Biochemist: The target is the oligo-beta-mannoside-specific EIIB component of the Bacillus subtilis PTS system: MKKILLACSSGMSTSLLVTKMKEYAQSIGEEAEIWAVGQDKAKEDMRKADAVLIGPQMSFLKSELQKEADQYNIQVEVIDMMAYGMADGKKAYEQALSLMVNQ

The starting design is a 68-residue minibinder: SLEAQREALAEVYVAKSNRYIDEIQAIADSPEADSPDGRRRIARLVGEYSRVIATFRRMFARIQALMQ

A model of the two together, with the target as the first chain:
Amino acid sequence: MKKILLACSSGMSTSLLVTKMKEYAQSIGEEAEIWAVGQDKAKEDMRKADAVLIGPQMSFLKSELQKEADQYNIQVEVIDMMAYGMADGKKAYEQALSLMVNQ
Amino acid sequence: SLEAQREALAEVYVAKSNRYIDEIQAIADSPEADSPDGRRRIARLVGEYSRVIATFRRMFARIQALMQ
């Protein structure tokens, strides 16, 4: 089961994207656990994840979060701003998969 | 055309996004990043940018619906 954490400051915008990502994973027969947390919970939750995506408004935290994520061999990346703006679940899900070290 | 309108909207969204990202990053890289004032300024800009994203998301959704 793939585990994808989204770290973002806005629940409503992130909730839609999470829903779209789950819909896409289901449509291709993949099991995925996808959830979102705010900035304050990202470091705590990342050890549960296989990949971490962060909202473009939190891009300034990438280096800090990657430093923490390195302890768990997890990659952190900023969600493509067009995928975030369009709530493109396929593109965001594929971005998360591209970060995973092992399949 | 609707495709041309979507591309023009995307260009504006990207330009606004980059301005917010750069401004937030500049504060985050400054000596004030960990001060209460620096943290408040970052929070304000994050909130403003989040509202811009929400506005553009609605506009993208409207154009997408019209193209169907």
């Amino acid at each position: 089961m793939k585990k994808i954490l989204l770290a973002c400051s806005s629940g409503m915008s992130t909730s839609l994207l999470v829903t779209k990502m789950k819909e896409y994973a289901q449509s291709i027969g993949e099991e995925a656990e996808i959830w979102a947390v705010g900035q304050d919970k990202a470091k705590e939750d990342m050890r549960k994840a296989d990949a971490v995506l962060i909202g473009p408004q939190m891009s300034f935290l990438k280096s800090e979060l990657q430093k923490e994520a390195d302890q768990y061999n997890i990659q952190v990346e900023v969600i493509d701003m067009m995928a975030y703006g369009m709530a493109d679940g396929k593109k965001a899900y594929e971005q998360a998969l591209s970060l995973m070290v092992n399949q | 055309s609707l495709e041309a309108q979507r591309e023009a909207l995307a260009e504006v969204y990207v330009a606004k996004s980059n301005r917010y990202i750069d401004e937030i990053q500049a504060i985050a890289d400054s000596p004030e990043a960990d001060s209460p004032d620096g943290r408040r300024r970052i929070a304000r800009l994050v909130g403003e940018y989040s509202r811009v994203i929400a506005t553009f998301r609605r506009m993208f959704a409207r154009i997408q619906a019209l193209m169907q």

How does it sit?

Structural biologist: The structures and outcomes here all come from computation, not from measurement. Two binder helices lie against the target. On helix 1, R6, A10, Y13, V14 and S17 cover a patch formed by target M81, M82, G85 and M86, while I24, Q25 and A28 meet target F60. Helix 2 runs back from there, past target P56, Q57, Y84 and S13, and places the binder's own F60 against target M82 and M86. Each trial is compared with the reference, the best design so far.

Biochemist: Is binding gained or reduced with R57->Q in the binder?

Structural biologist: Gained, in the prediction. On helix 2, both side chains hydrogen-bond to the backbone of target S13 and Y84. Glutamine gives up a contact with target A87, while binder Y13 adds a bond to the backbone of target G85. A shorter, neutral amide may fit these backbone groups more comfortably. The edit is kept.

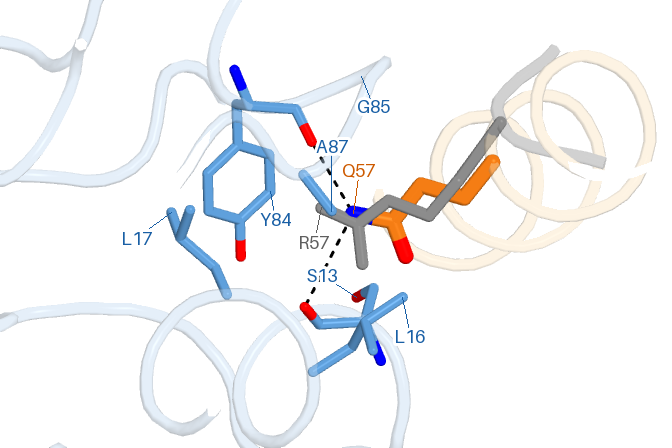
R57->Q, with the old side chain gray, the new one orange and target residues, including S13, Y84 and G85, blue. The close-ups each come from a single predicted structure, whose polar contacts are dashed; the text goes by what most predictions agree on, which may be fewer bonds.

Biochemist: Would S50->D make it bind any differently from the new reference?

Structural biologist: Yes, more strongly, as modelled. This helix 2 position hydrogen-bonds to target S9 and Q57 before and after, and binder V46 now reaches target M58. A carboxylate may accept those bonds better than a hydroxyl does. D50 joins the reference.

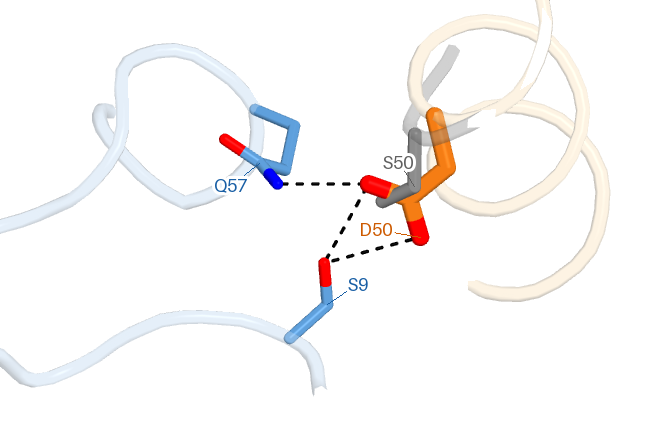
S50->D with target S9 and Q57.

Biochemist: Should I expect F56->S to leave binding intact, or change it?

Structural biologist: Expect a slight change for the better. The phenylalanine on helix 2 only grazes target G85, whereas serine sits against it and hydrogen-bonds to its backbone. Binder Q57 adds a backbone-to-backbone bond with that glycine, and binder F60 gains contact with target M82. Glycine has no side chain, so a small polar partner can plausibly come close. S56 is carried forward.

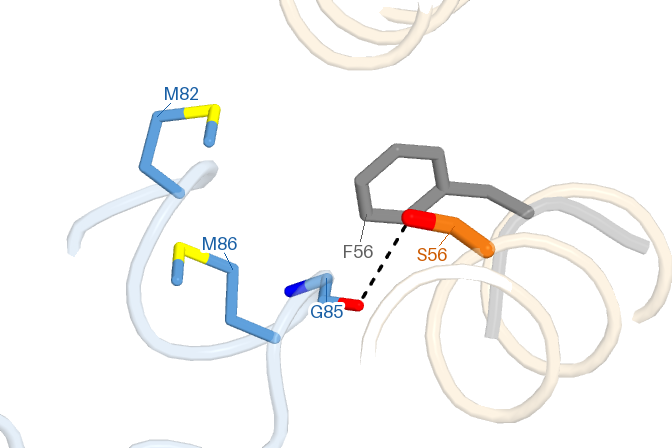
F56->S with target M82, G85 and M86.

Biochemist: Should I expect V14->K to boost binding?

Structural biologist: No, expect a steep decline. Valine on helix 1 rests against target M81 and M82. The lysine variant cannot be placed reliably, so its contacts are unknown, but a charge probably suits this greasy patch poorly. Valine stays.

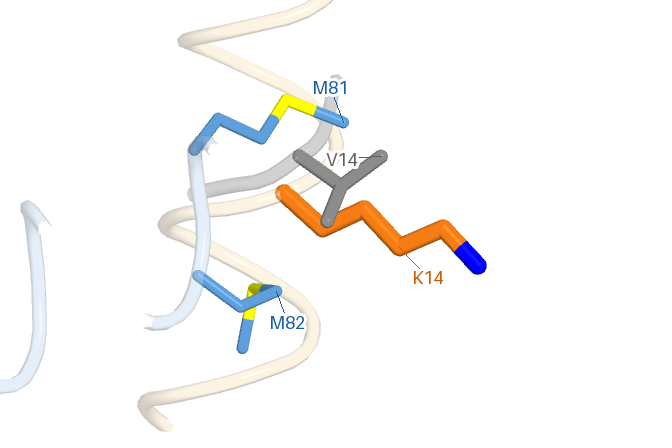
V14->K with target M81 and M82.

Biochemist: Tell me whether R6->Q affects binding.

Structural biologist: It doesn't appear to in the prediction. Early in helix 1, either residue only brushes target M86, which suggests the charge matters little here. The reference keeps arginine.

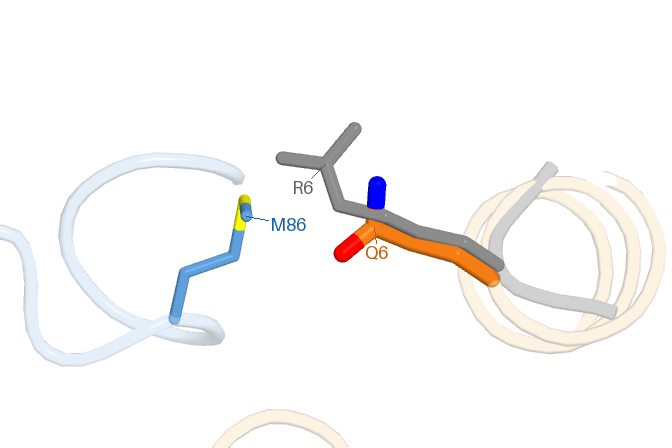
R6->Q with target M86.

Biochemist: Is binding gained or reduced with N18->L?

Structural biologist: Neither; predicted binding is about the same. Leucine turns a marginal helix 1 contact with target M81 into real packing, but binder V46 loses target M58 and binder F60 loses target M82. These shifts may cancel, and the edit is dropped.

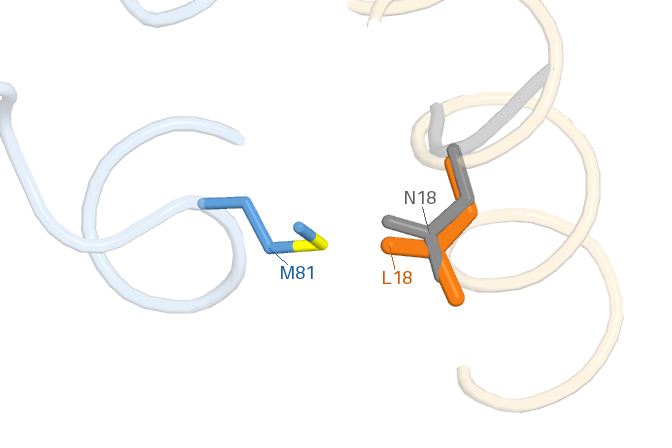
N18->L with target M81.

Biochemist: Would A10->Y make it bind any differently from the reference?

Structural biologist: Yes, more weakly, by the computation. Both residues lie against target M82 from helix 1, so the contacts don't explain the loss. The ring may be too bulky to sit comfortably. Alanine remains.

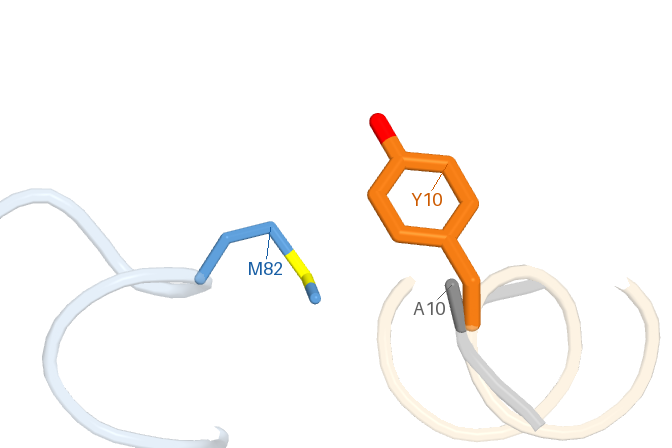
A10->Y with target M82.

Biochemist: Should I expect I21->L to leave binding intact, or change it?

Structural biologist: Expect a change for the worse. Isoleucine on helix 1 lightly touches target P56, S59 and M81. Leucine settles onto P56, but binder V14 loses target M81 and M82, and binder Q25 loses target F60. Moving the side chain's branch may disturb how the helix seats. The edit is set aside.

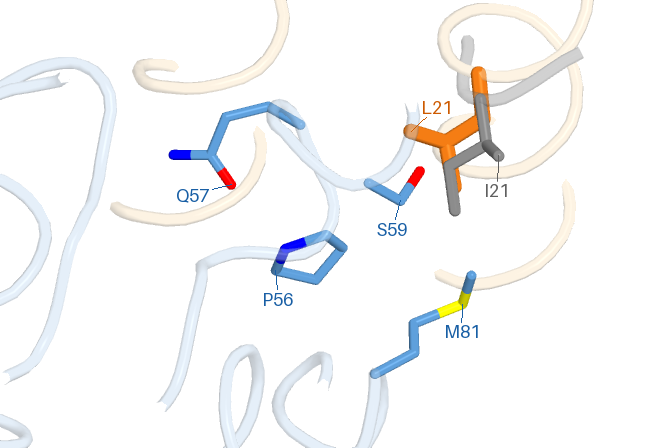
I21->L with target P56, Q57, S59 and M81.

Biochemist: Is S17->L likely to boost binding?

Structural biologist: No, a large decline is predicted. Either residue contacts target M81, but with leucine, binder Y13, one turn away on helix 1, loses its bond to the M81 backbone and its packing against target M81 and M82. The larger side chain seems to crowd the tyrosine out, and new contacts from binder N18 and Y49 don't compensate. Serine is retained.

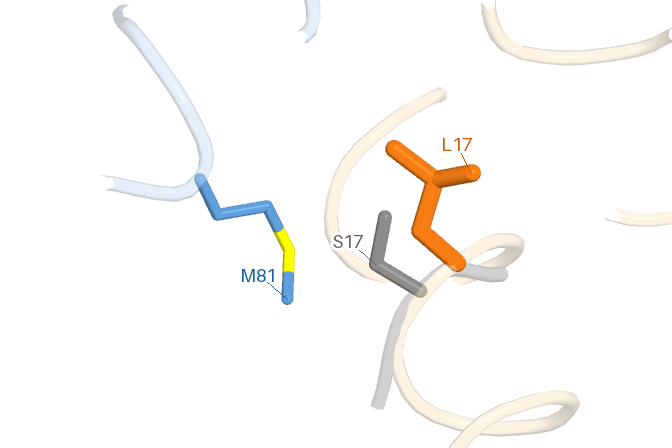
S17->L with target M81.

Biochemist: Tell me whether A10->V affects binding.

Structural biologist: Not appreciably, as modelled. Valine keeps alanine's contact with target M82, although binder V14 and F60 lose theirs and binder A54 picks up target M12. Compared with tyrosine, this modest extra bulk seems tolerable. The reference stands.

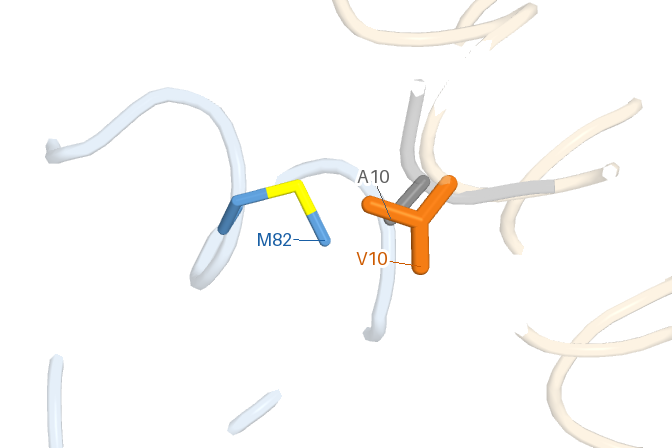
A10->V with target M82.

Biochemist: Is binding gained or reduced with I21->Y?

Structural biologist: Reduced, the prediction says. Of isoleucine's light contacts, tyrosine retains only target S59. As with leucine, binder V14 comes off target M81 and M82, and binder Q25 off target F60. That shared pattern suggests isoleucine's shape supports its neighbours' packing, and it stays.

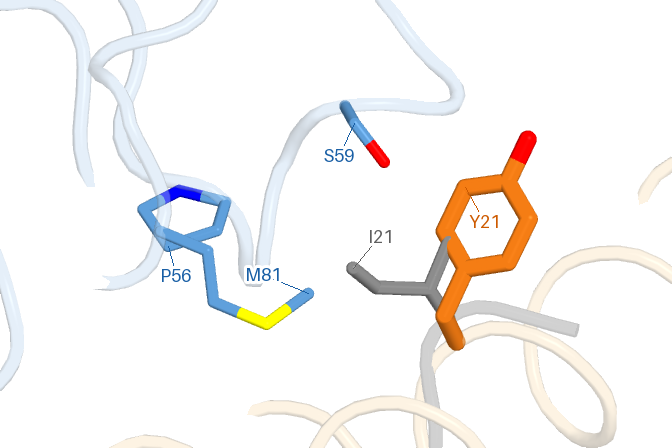
I21->Y with target P56, S59 and M81.

Biochemist: Would the design bind any differently with A28->F?

Structural biologist: No, essentially no differently in the model. Alanine on helix 1 already meets target F60. Phenylalanine also reaches target L61, and further contacts appear elsewhere, yet the extra packing brings no evident benefit. It isn't adopted.

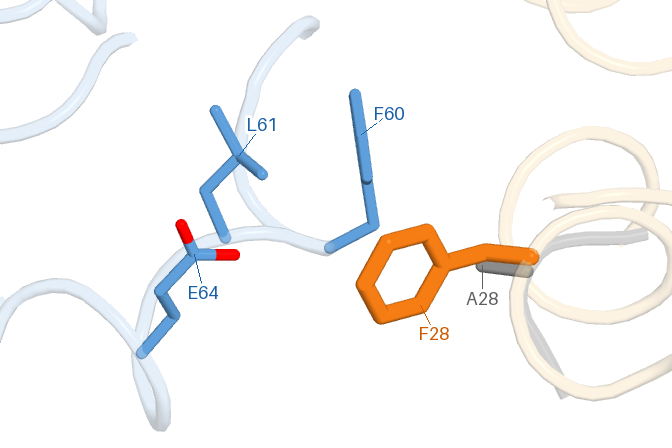
A28->F with target F60, L61 and E64.

Biochemist: Should Y49->F leave binding intact, or change it?

Structural biologist: It is predicted to leave it intact. Either ring on helix 2 lies against target P56 and Q57, so the hydroxyl looks dispensable. Tyrosine stays in the reference.

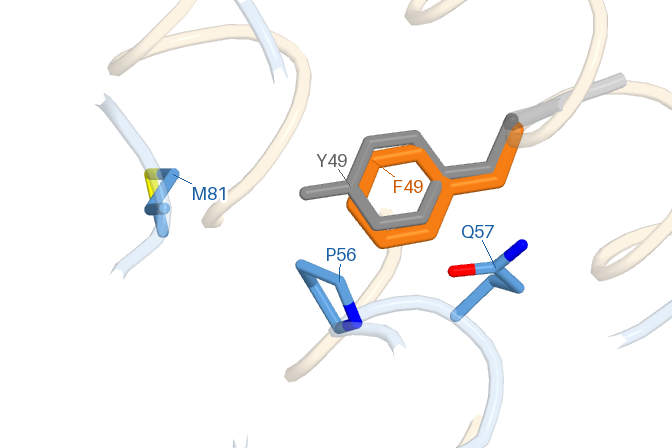
Y49->F with target P56, Q57 and M81.

Biochemist: Should I expect a boost from D50->T?

Structural biologist: No, expect much weaker binding. Threonine still hydrogen-bonds to target S9 and Q57, but binder V46 loses target M58 and binder V14 loses target M82. Serine and threonine both trail aspartate, which suggests that its charge or geometry matters beyond simply making those bonds. Aspartate is retained.

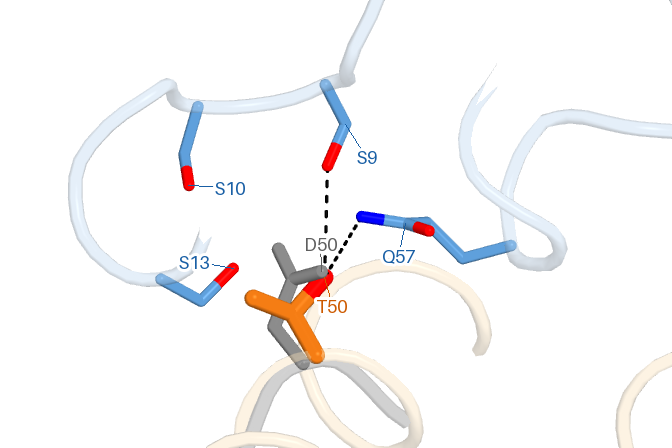
D50->T with target S9, S10, S13 and Q57.

Biochemist: Tell me whether Q25->I affects binding.

Structural biologist: It seems to: predicted binding weakens sharply. Glutamine on helix 1 lies against target F60, while isoleucine only skims it and target S59. Binder V46 also loses target M58. A long, flexible side chain may reach the ring where a branched one cannot, however hydrophobic. Glutamine remains.

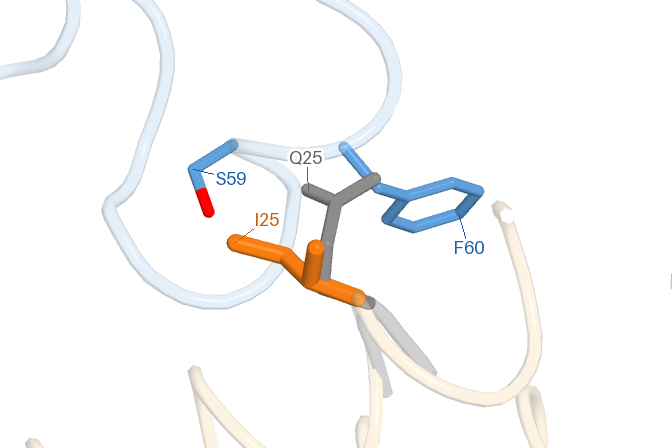
Q25->I with target S59 and F60.

Biochemist: Is binding gained or reduced with A54->T?

Structural biologist: Neither; it's computed to be essentially unchanged. This helix 2 position hardly reaches target S13 with either residue, and the added hydroxyl finds no target partner. The edit isn't kept.

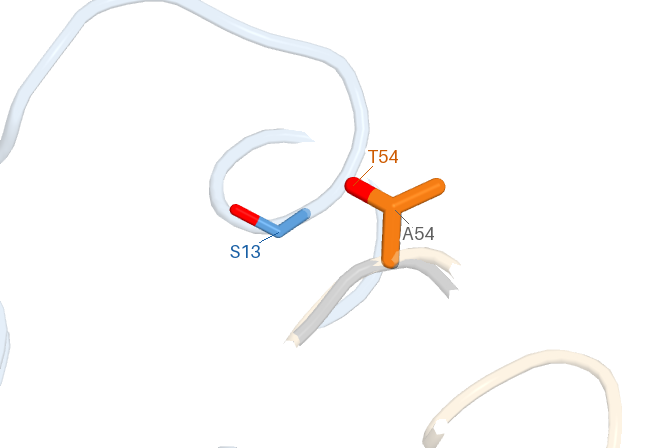
A54->T with target S13.

Biochemist: Would F60->I in the binder make it bind any differently?

Structural biologist: Yes, more weakly, according to the prediction. Phenylalanine spans target M82 and M86, while isoleucine holds only M86. Binder V46 and Q57 also lose some packing. Aromatic rings pair well with methionine, and the smaller side chain probably cannot bridge both. The ring stays.

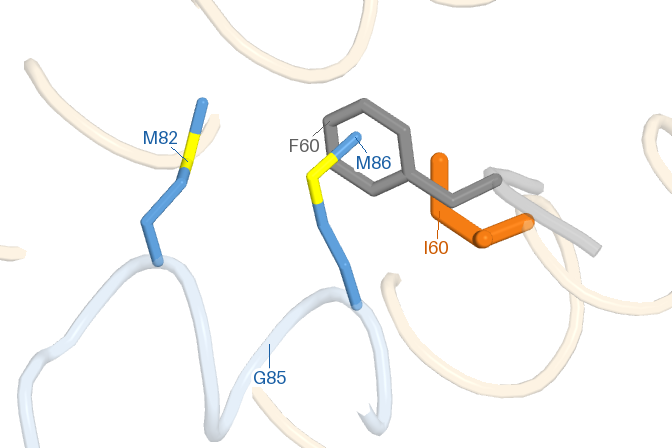
Binder F60->I with target M82, G85 and M86.

Biochemist: Should I expect S56->L to leave binding intact, or change it?

Structural biologist: Expect a large change for the worse. Serine's packing and hydrogen bond at target G85 disappear, and leucine finds no stable contact. Binder V14, V46 and Q57 lose packing too. The missing bond probably contributes, but phenylalanine also lacks it and trails serine only slightly, so leucine's particular shape may add a penalty. Serine is kept.

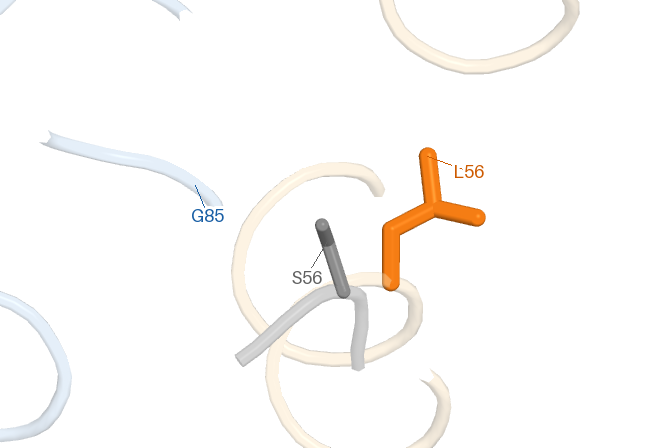
S56->L with target G85.

Biochemist: Should I expect Y13->T to boost binding?

Structural biologist: No, expect a severe decline. Tyrosine lies across target M81, M82 and G85 and hydrogen-bonds to the backbone of M81 and G85. Threonine scarcely reaches G85, and binder S56 and Q57 lose their packing there as well. It seems too short to replace either the ring or its distant hydroxyl, and the edit is discarded.

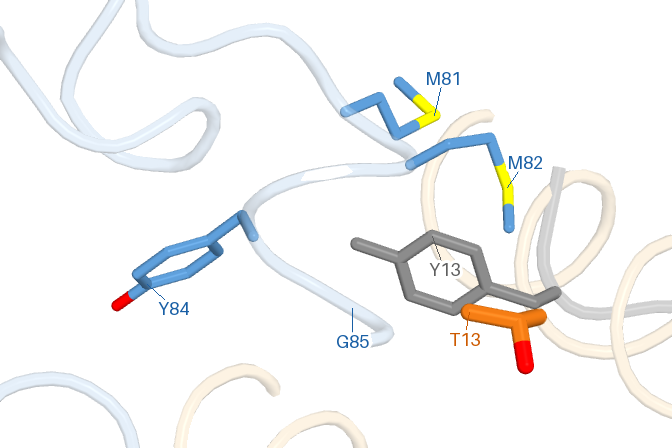
Y13->T with target M81, M82, Y84 and G85.

Biochemist: Which design comes out best overall?

Structural biologist: The one carrying R57->Q, S50->D and F56->S. It is predicted to bind far better than the start, with a confidently modelled interface: SLEAQREALAEVYVAKSNRYIDEIQAIADSPEADSPDGRRRIARLVGEYDRVIATSQRMFARIQALMQ

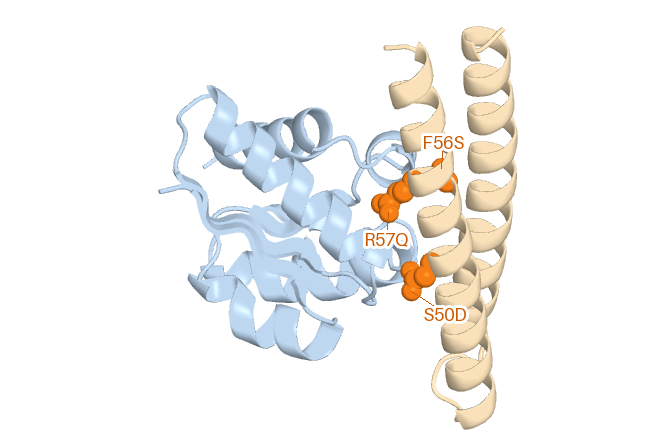
The whole final complex, with the target pale blue, the binder pale orange and the side chains that differ from the start as orange spheres.

Biochemist: What does this target want from a binder?

Structural biologist: The predictions favor covering the target's methionine patch with binder Y13, V14 and F60: a hydrogen-bonding ring, a compact hydrophobe and an aromatic bridge. Beside them, they favor small residues at binder positions 10 and 17. They also favor neutral polar groups for the target backbone, with binder S56 at target G85 and binder Q57 at target S13 and Y84, and a carboxylate at binder 50 for target S9 and Q57. Binder I21 appears to help seat helix 1, and binder Q25 supplies the reach to target F60.

On the binder, the predictions argue against lysine at 14, tyrosine at 10 or 21, leucine at 17, 21 or 56, threonine at 13 or 50, and isoleucine at 25 or 60. Positions 6, 18, 28, 49 and 54 tolerate the edits tried without benefiting. Every predicted gain here comes from a well-placed polar side chain, and none from adding hydrophobic bulk.